Biochemist: The target is a NUMOD4 domain-containing protein from Nocardiopsaceae, with this sequence: MSDFSAVWRSIQACTGQEFRTKSGRPFTYTAHDGYVHLDNTDRSISRTDFSRAYALMPLRGPGRLTRLVQGPSYVFGILTDDRIRG

The starting minibinder is: QPEEEAEAFIQFLIGNLQDLVLDLIGDPDVEIGLEDLREFLEVLNLRQLEAMERALKRIYRRLRRKGKRRAARKVRRAIRLVRRFIRARRQ

Structure prediction before any mutation:
Amino acid sequence: MSDFSAVWRSIQACTGQEFRTKSGRPFTYTAHDGYVHLDNTDRSISRTDFSRAYALMPLRGPGRLTRLVQGPSYVFGILTDDRIRG
Amino acid sequence: QPEEEAEAFIQFLIGNLQDLVLDLIGDPDVEIGLEDLREFLEVLNLRQLEAMERALKRIYRRLRRKGKRRAARKVRRAIRLVRRFIRARRQ
């Protein structure tokens, strides 16, 4: 099991790459200053939100994240991607 | 300022609901999106559920005005699901 610091570094390294939500909607983000900024919206998702979501994995979908984090569909899509998950 | 915090949290929940609705509408299998929505609703109290119903009705009306009939039908299914949770909480 990867330490969250390593996961966060992977998230930062994937800035600008295409990710998909569970339903297949494509998106990109820019990781900057402890935040993930979604390129298709004004939404920003903190490192803390990713840490909270990571602590709950594995999940089958973003539903459980919806009261805990900004952008649960995107957080789920990022944390379940092989480039992040490993 | 407990009331201001509760309302701010409801606005946070509404924003996240909108993301789930985008997935619901875009997914060819609406049951997958409804399951994700069910997981979200299970942890909400009555006030929050009522806020989700109002938000979904606004989205539904908007989709109908735009002629997006398939998307509106998927949102109507979501509204029915929320109403079931509201009824359960009222018992």

Structural biologist: All structures and binding outcomes here are computed predictions, not measurements.

Biochemist: After L22E, does the binder attach to the target better than before?

Structural biologist: Yes, it is predicted to attach better. Leucine, in the binder's first helix, rests against target R25. Glutamate keeps that contact, adds a salt bridge to R25 and hydrogen-bonds to target Y74. A greasy leucine may simply suit this polar spot poorly. This candidate becomes the parent, on which further changes are made.

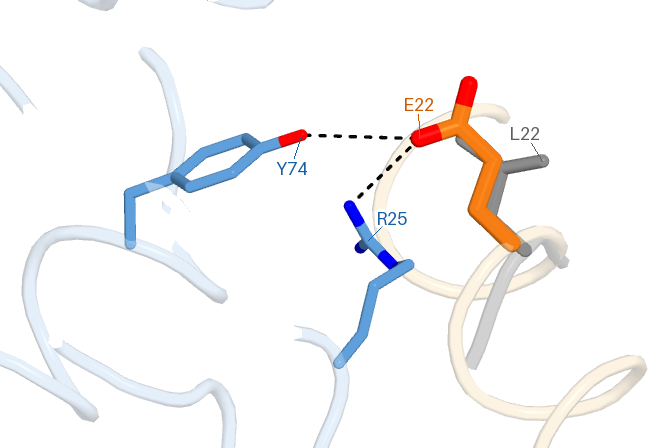
L22E beside target R25 and Y74, with the old side chain gray, the new one orange and target residues blue. Only one of the repeated predictions is pictured each time, with dashes for its possible hydrogen bonds; the description keeps to bonds found in a majority of the models.

Biochemist: Do D19E and D23A together compromise recognition of the target?

Structural biologist: Yes, predicted recognition suffers badly. In the parent, D19 forms a salt bridge with target R43, while D23 hydrogen-bonds to target T21, S23 and S73 and pairs with R25. The candidate cannot be placed reliably. Alanine cannot make those bonds, though the longer side chain at 19 may share the blame. The parent stays.

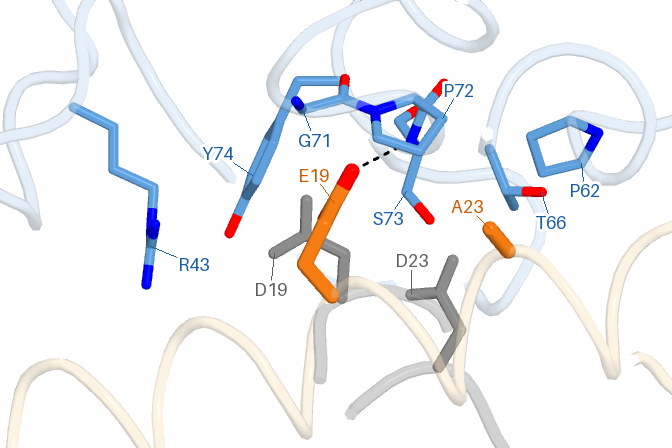
D19E and D23A, with target residues including R43, S73 and Y74.

Biochemist: How does the candidate with F40M and V43Q stack up against the parent?

Structural biologist: Ahead of it in predicted binding. Both changes lie in the binder's second helix. Methionine lies against target T66, as phenylalanine does. Glutamine keeps valine's contact with target R67 and reaches the backbone of G63 with a hydrogen bond, although binder N16 loses its bond to target R43 and its packing against T66. Either change could be responsible, and both carry forward.

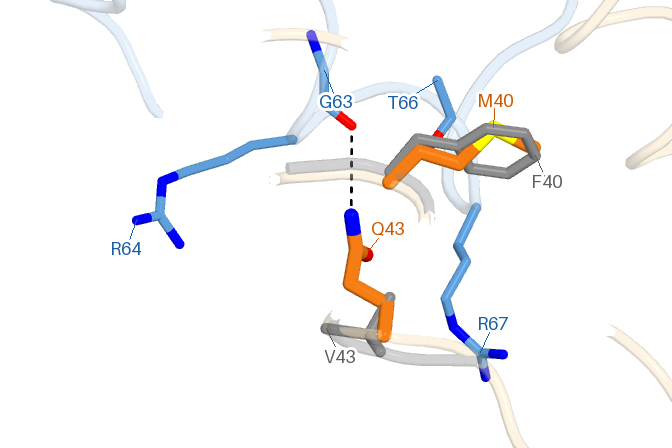
F40M and V43Q near target G63, R64, T66 and R67.

Biochemist: How would you characterise the impact of D23T with D36E on the bound state?

Structural biologist: The modelled bound state is strongly destabilised, with no dependable arrangement left. The parent's D23 hydrogen-bonds to target T21 and S23, and its D36 pairs with target K22 beside G61 and P62. Threonine removes a charge and glutamate lengthens a side chain, so either could spoil the fit to these loops. Neither is kept.

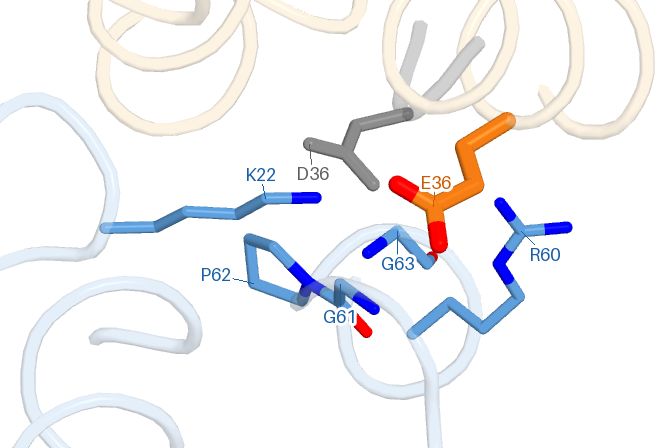
D36E with target K22, R60, G61, P62 and G63.

Biochemist: Is the D23N candidate worse at binding than the parent?

Structural biologist: Yes, it is predicted to be far worse. The parent's aspartate hydrogen-bonds to target T21 and S23, whereas this candidate finds no trustworthy placement. Asparagine is nearly the same size, but is neutral and replaces an acceptor oxygen with a donor group. That suggests these target hydroxyls need a carboxylate, and D23 stays.

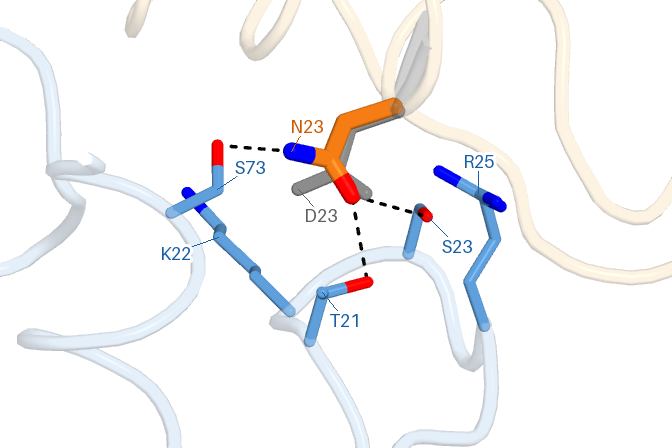
D23N among target T21, K22, S23, R25 and S73.

Biochemist: With E22Y and M40H, does the binder attach better?

Structural biologist: No, it is expected to attach far less well. The parent's E22 pairs with target R25, and its M40 leans on target T66. Tyrosine brings bulk without charge, and histidine puts a polar ring where nonpolar side chains have fitted. Without a credible complex, the cause remains open. Both are dropped.

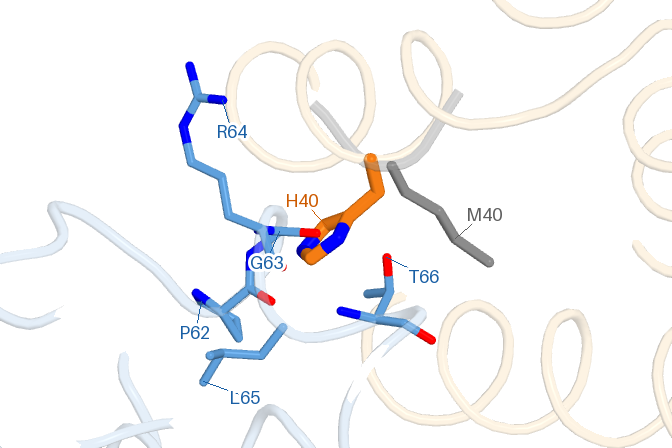
M40H overlaid on the parent's pose, near target P62, G63 and T66.

Biochemist: Does I32E compromise recognition?

Structural biologist: No, predicted recognition improves. Isoleucine, in the second helix, touches target S23. Glutamate instead forms salt bridges with target K22 and R60, and binder E35 also comes against R60. An acid between these basic loop residues plausibly explains the gain. This candidate is the new parent.

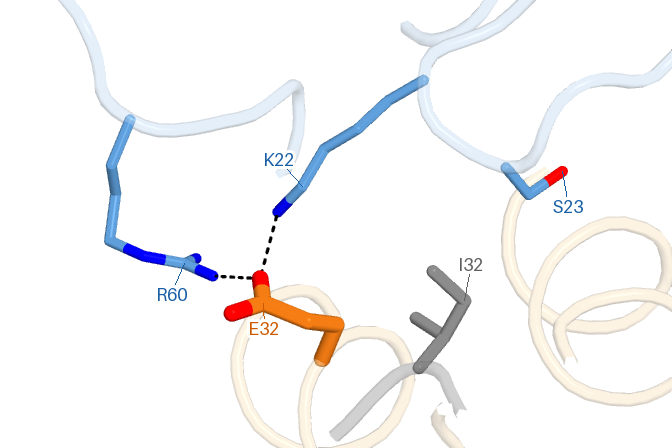
I32E with target K22, S23 and R60.

Biochemist: Where does E35F stand against that parent?

Structural biologist: Roughly level in computed binding. Glutamate and phenylalanine both lie against target R60. Nearby, binder D36 and E39 lose their salt bridges to R60, while E39 gains one to target R64. The rearrangement seems to bring no net benefit, so E35 remains.

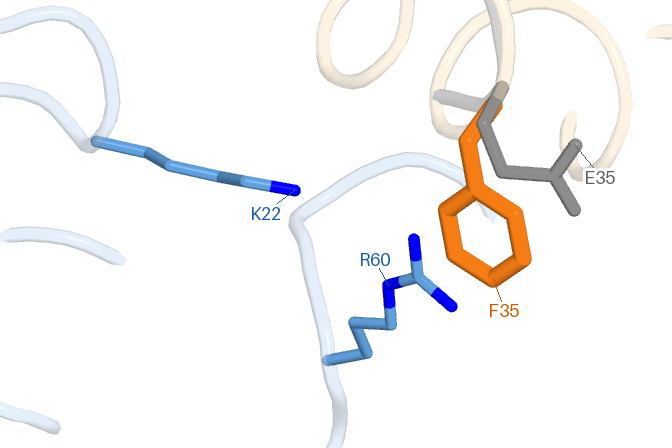
E35F beside target K22 and R60.

Biochemist: What do F12H and D36E do to the bound state?

Structural biologist: They greatly destabilise it in the prediction. F12, in the first helix, nestles against target R67, V69 and Q70. Histidine hydrogen-bonds to Q70 and the T66 backbone but gives up the packing against R67 and V69. Binder E36 keeps the salt bridge to target K22 and bonds to the G63 backbone, but both it and binder E32 lose their pairing with R60. The new bonds apparently cannot repay these losses, though neither change is isolated. The parent stands.

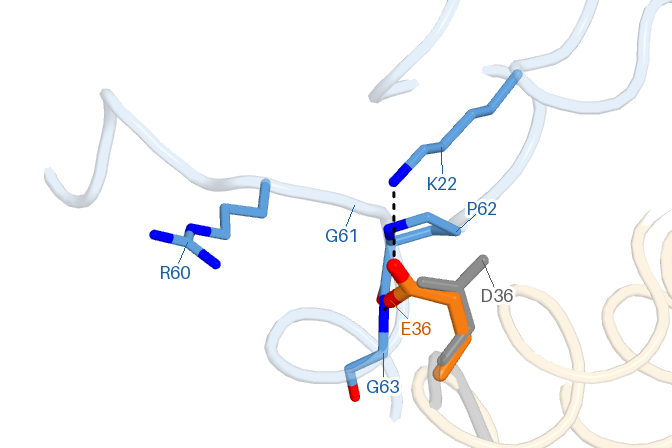
D36E alongside target K22, R60, P62 and G63.

Biochemist: Does L20Q bind worse than the parent?

Structural biologist: Yes, its predicted binding is worse. Leucine, in the first helix, fits against target P62 and T66, while glutamine only grazes that area. Binder N16 and D36 also lose packing there. The proline ring and threonine methyl probably prefer a nonpolar partner, and L20 is retained.

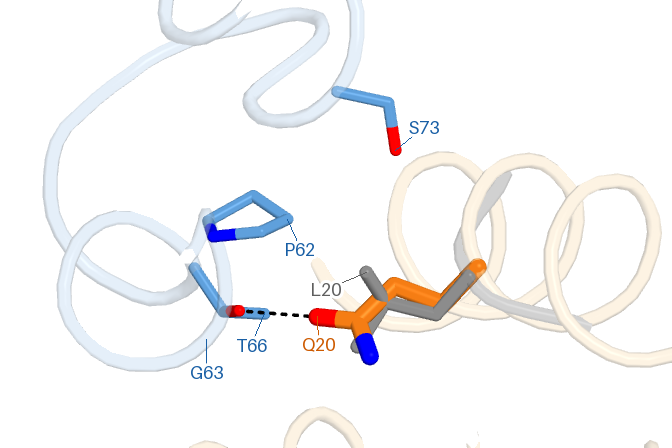
L20Q near target P62, G63, T66 and S73.

Biochemist: Is attachment better after N16E and E39D?

Structural biologist: No, modelled attachment is much weaker, with no reliable docking. The parent's N16 hydrogen-bonds to the target backbone at T66, V69 and G71, and its E39 pairs with target R60. Glutamate cannot donate hydrogen bonds as an amide does, and aspartate shortens the reach from 39. Either could matter, and both are discarded.

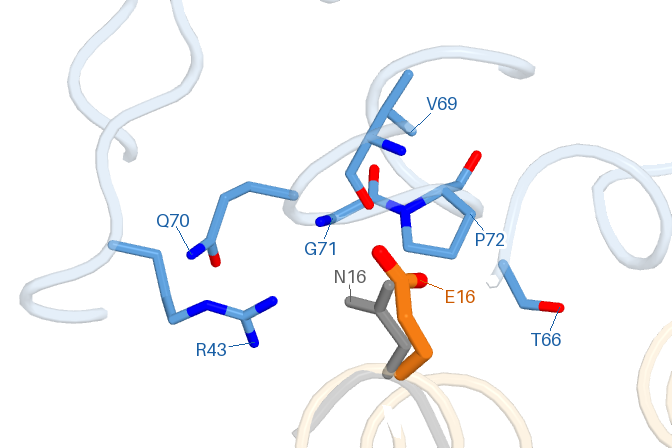
N16E superimposed on the parent's pose, with target residues including R43, T66, V69 and G71.

Biochemist: Do G15E and L44Q impair recognition?

Structural biologist: No, predicted recognition is essentially unaffected. Binder position 15 only skims the target near R43 with either residue. In the loop after the second helix, Q44 trades leucine's packing against target R67 for a hydrogen bond, and binder Q43 and Q48 also bond to R67. The extra bonds bring no evident advantage, so the parent is unchanged.

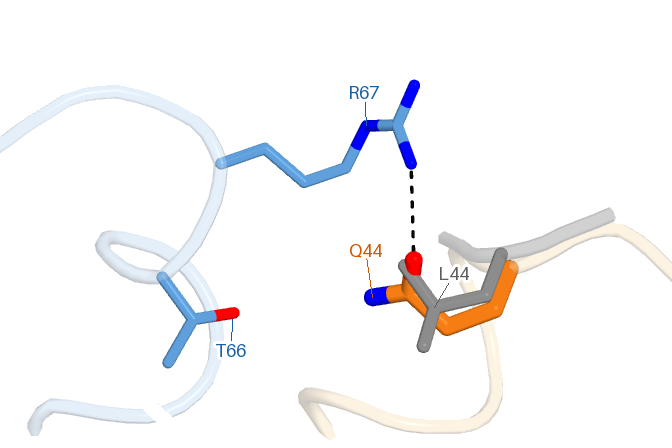
L44Q beside target T66 and R67.

Biochemist: How does D36I with E39W compare with the parent?

Structural biologist: Far behind it in predicted binding. The parent's D36 forms salt bridges with target K22 and R60, and its E39 also pairs with R60. With hydrophobic replacements, no convincing complex emerges. Lost charge pairing or added bulk at either position could be responsible. Both acids stay.

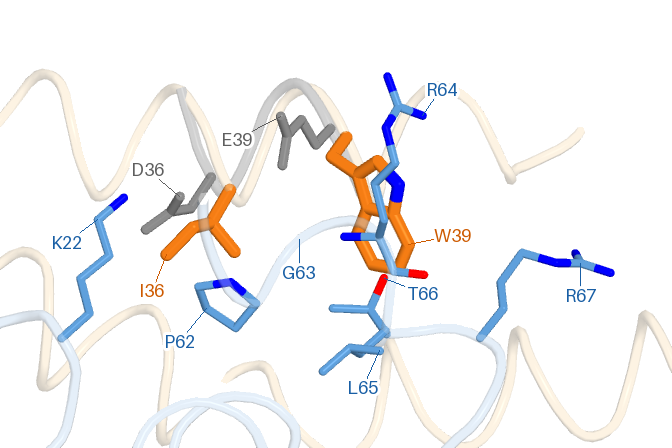
D36I and E39W laid onto the parent's pose, near target K22, P62, G63 and R64.

Biochemist: How does E22A affect the bound state?

Structural biologist: Its modelled stability is about the same. Alanine still touches target R25 but loses the salt bridge. That bridge therefore looks dispensable in this parent, and the earlier gain from L22E may owe something to removing leucine. E22 is kept.

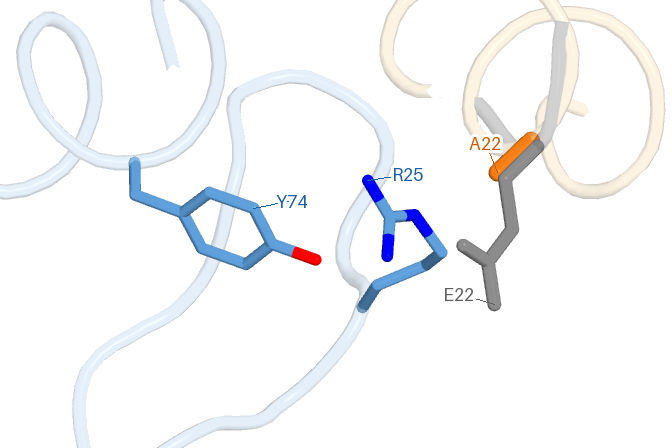
E22A with target R25 and Y74.

Biochemist: Is the candidate with Q1S and G26F worse at binding?

Structural biologist: No, it is predicted to be better. Binder position 1 makes no lasting contact either way. Nor does G26, at the end of the first helix, but phenylalanine there lies across target S23, G24 and R25. The added packing is the likelier explanation, although the changes are not tested separately. Both enter the parent.

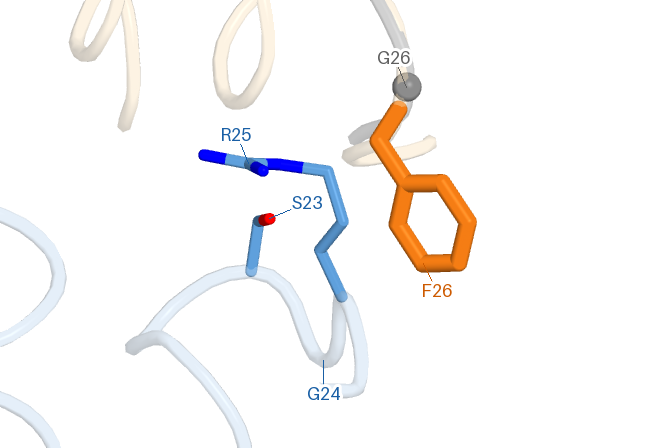
G26F beside target S23, G24 and R25.

Biochemist: Does D27S make the binder attach better?

Structural biologist: No, predicted attachment is about as before. Aspartate, in the loop after the first helix, rests against target S23, while serine only brushes it. This contact seems to contribute little, and D27 remains.

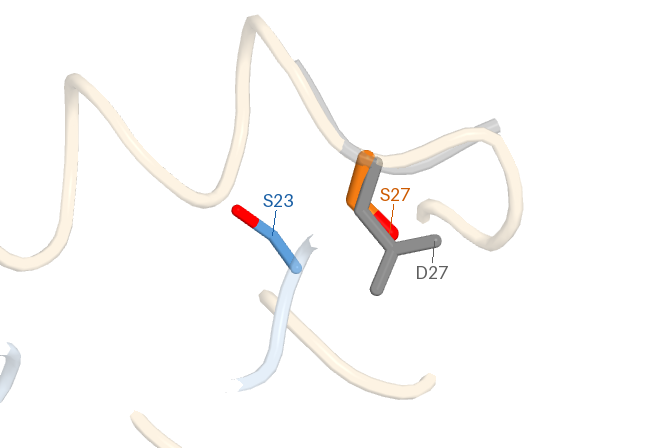
D27S next to target S23.

Biochemist: Is recognition compromised by N16L?

Structural biologist: Yes, severely, according to the prediction. The parent's N16 hydrogen-bonds to target R43 and to the backbone of T66, V69 and G71. Leucine is similar in size, but its side chain cannot hydrogen-bond, and the candidate has no well-defined placement. This points to the amide as an anchor, and N16 stays.

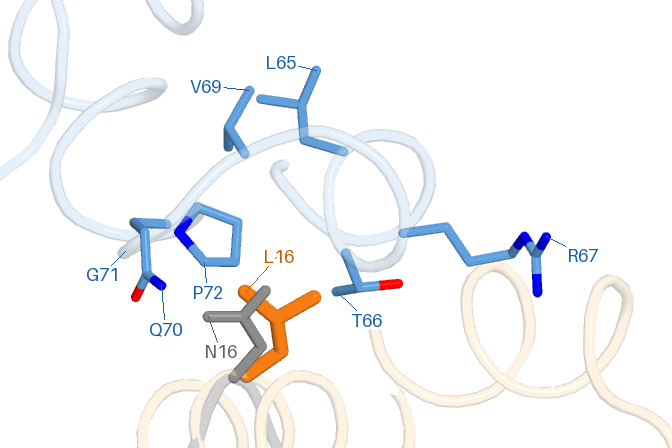
N16L overlaid on the parent's pose, among target T66, V69, G71 and P72.

Biochemist: How does G15N measure up against the parent?

Structural biologist: Roughly level in predicted binding. Like glycine, asparagine scarcely reaches target R43, and binder N16 loses its packing against target T66 without apparent cost. Position 15 seems peripheral, and the parent keeps glycine.

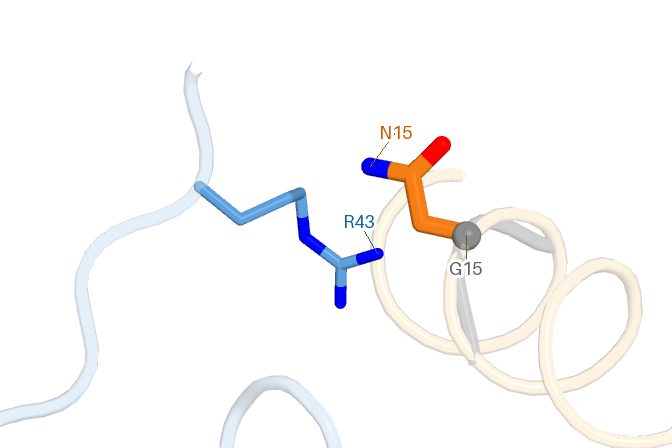
G15N near target R43.

Biochemist: Which design is best overall?

Structural biologist: The one carrying Q1S, L22E, G26F, I32E, F40M and V43Q, predicted to bind far better than the start: SPEEEAEAFIQFLIGNLQDLVEDLIFDPDVEEGLEDLREMLEQLNLRQLEAMERALKRIYRRLRRKGKRRAARKVRRAIRLVRRFIRARRQ

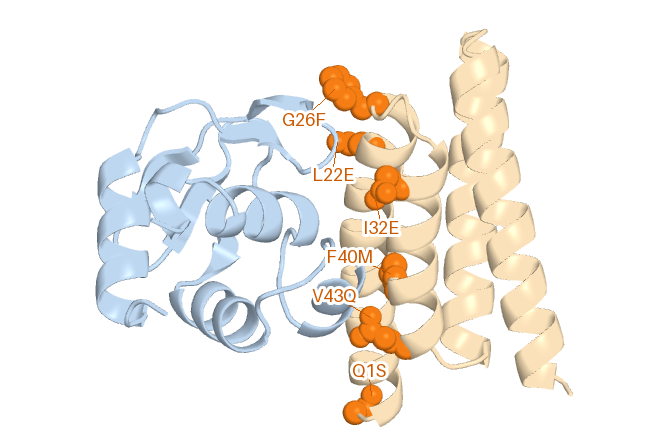
The whole final complex, with the target pale blue, the binder pale orange and side chains that differ from the start as orange spheres.

Biochemist: What does this target want from a binder?

Structural biologist: The predictions favor precise polar anchors on the first helix: asparagine at 16 for the target backbone around T66 to G71, and aspartate at 23 for the hydroxyls of target T21, S23 and S73. Around them they favor nonpolar packing, with leucine at 20 and, judging from paired changes, phenylalanine at 12 and 26. Binder D19 supplies an acid for target R43.

On the second helix, they favor acids facing target K22 and R60, most clearly at 32 and probably at 36 and 39. Methionine at 40 with glutamine at 43 suits the target's G63 to R67 stretch. Binder positions 15, 22, 27, 35 and 44 allow some variety.

They argue against replacing N16 or D23, even with similar shapes, and against making 20 polar. Lengthening D36 or swapping the acids at 36 and 39 for hydrophobic residues also looks risky, although that evidence comes only from combined changes.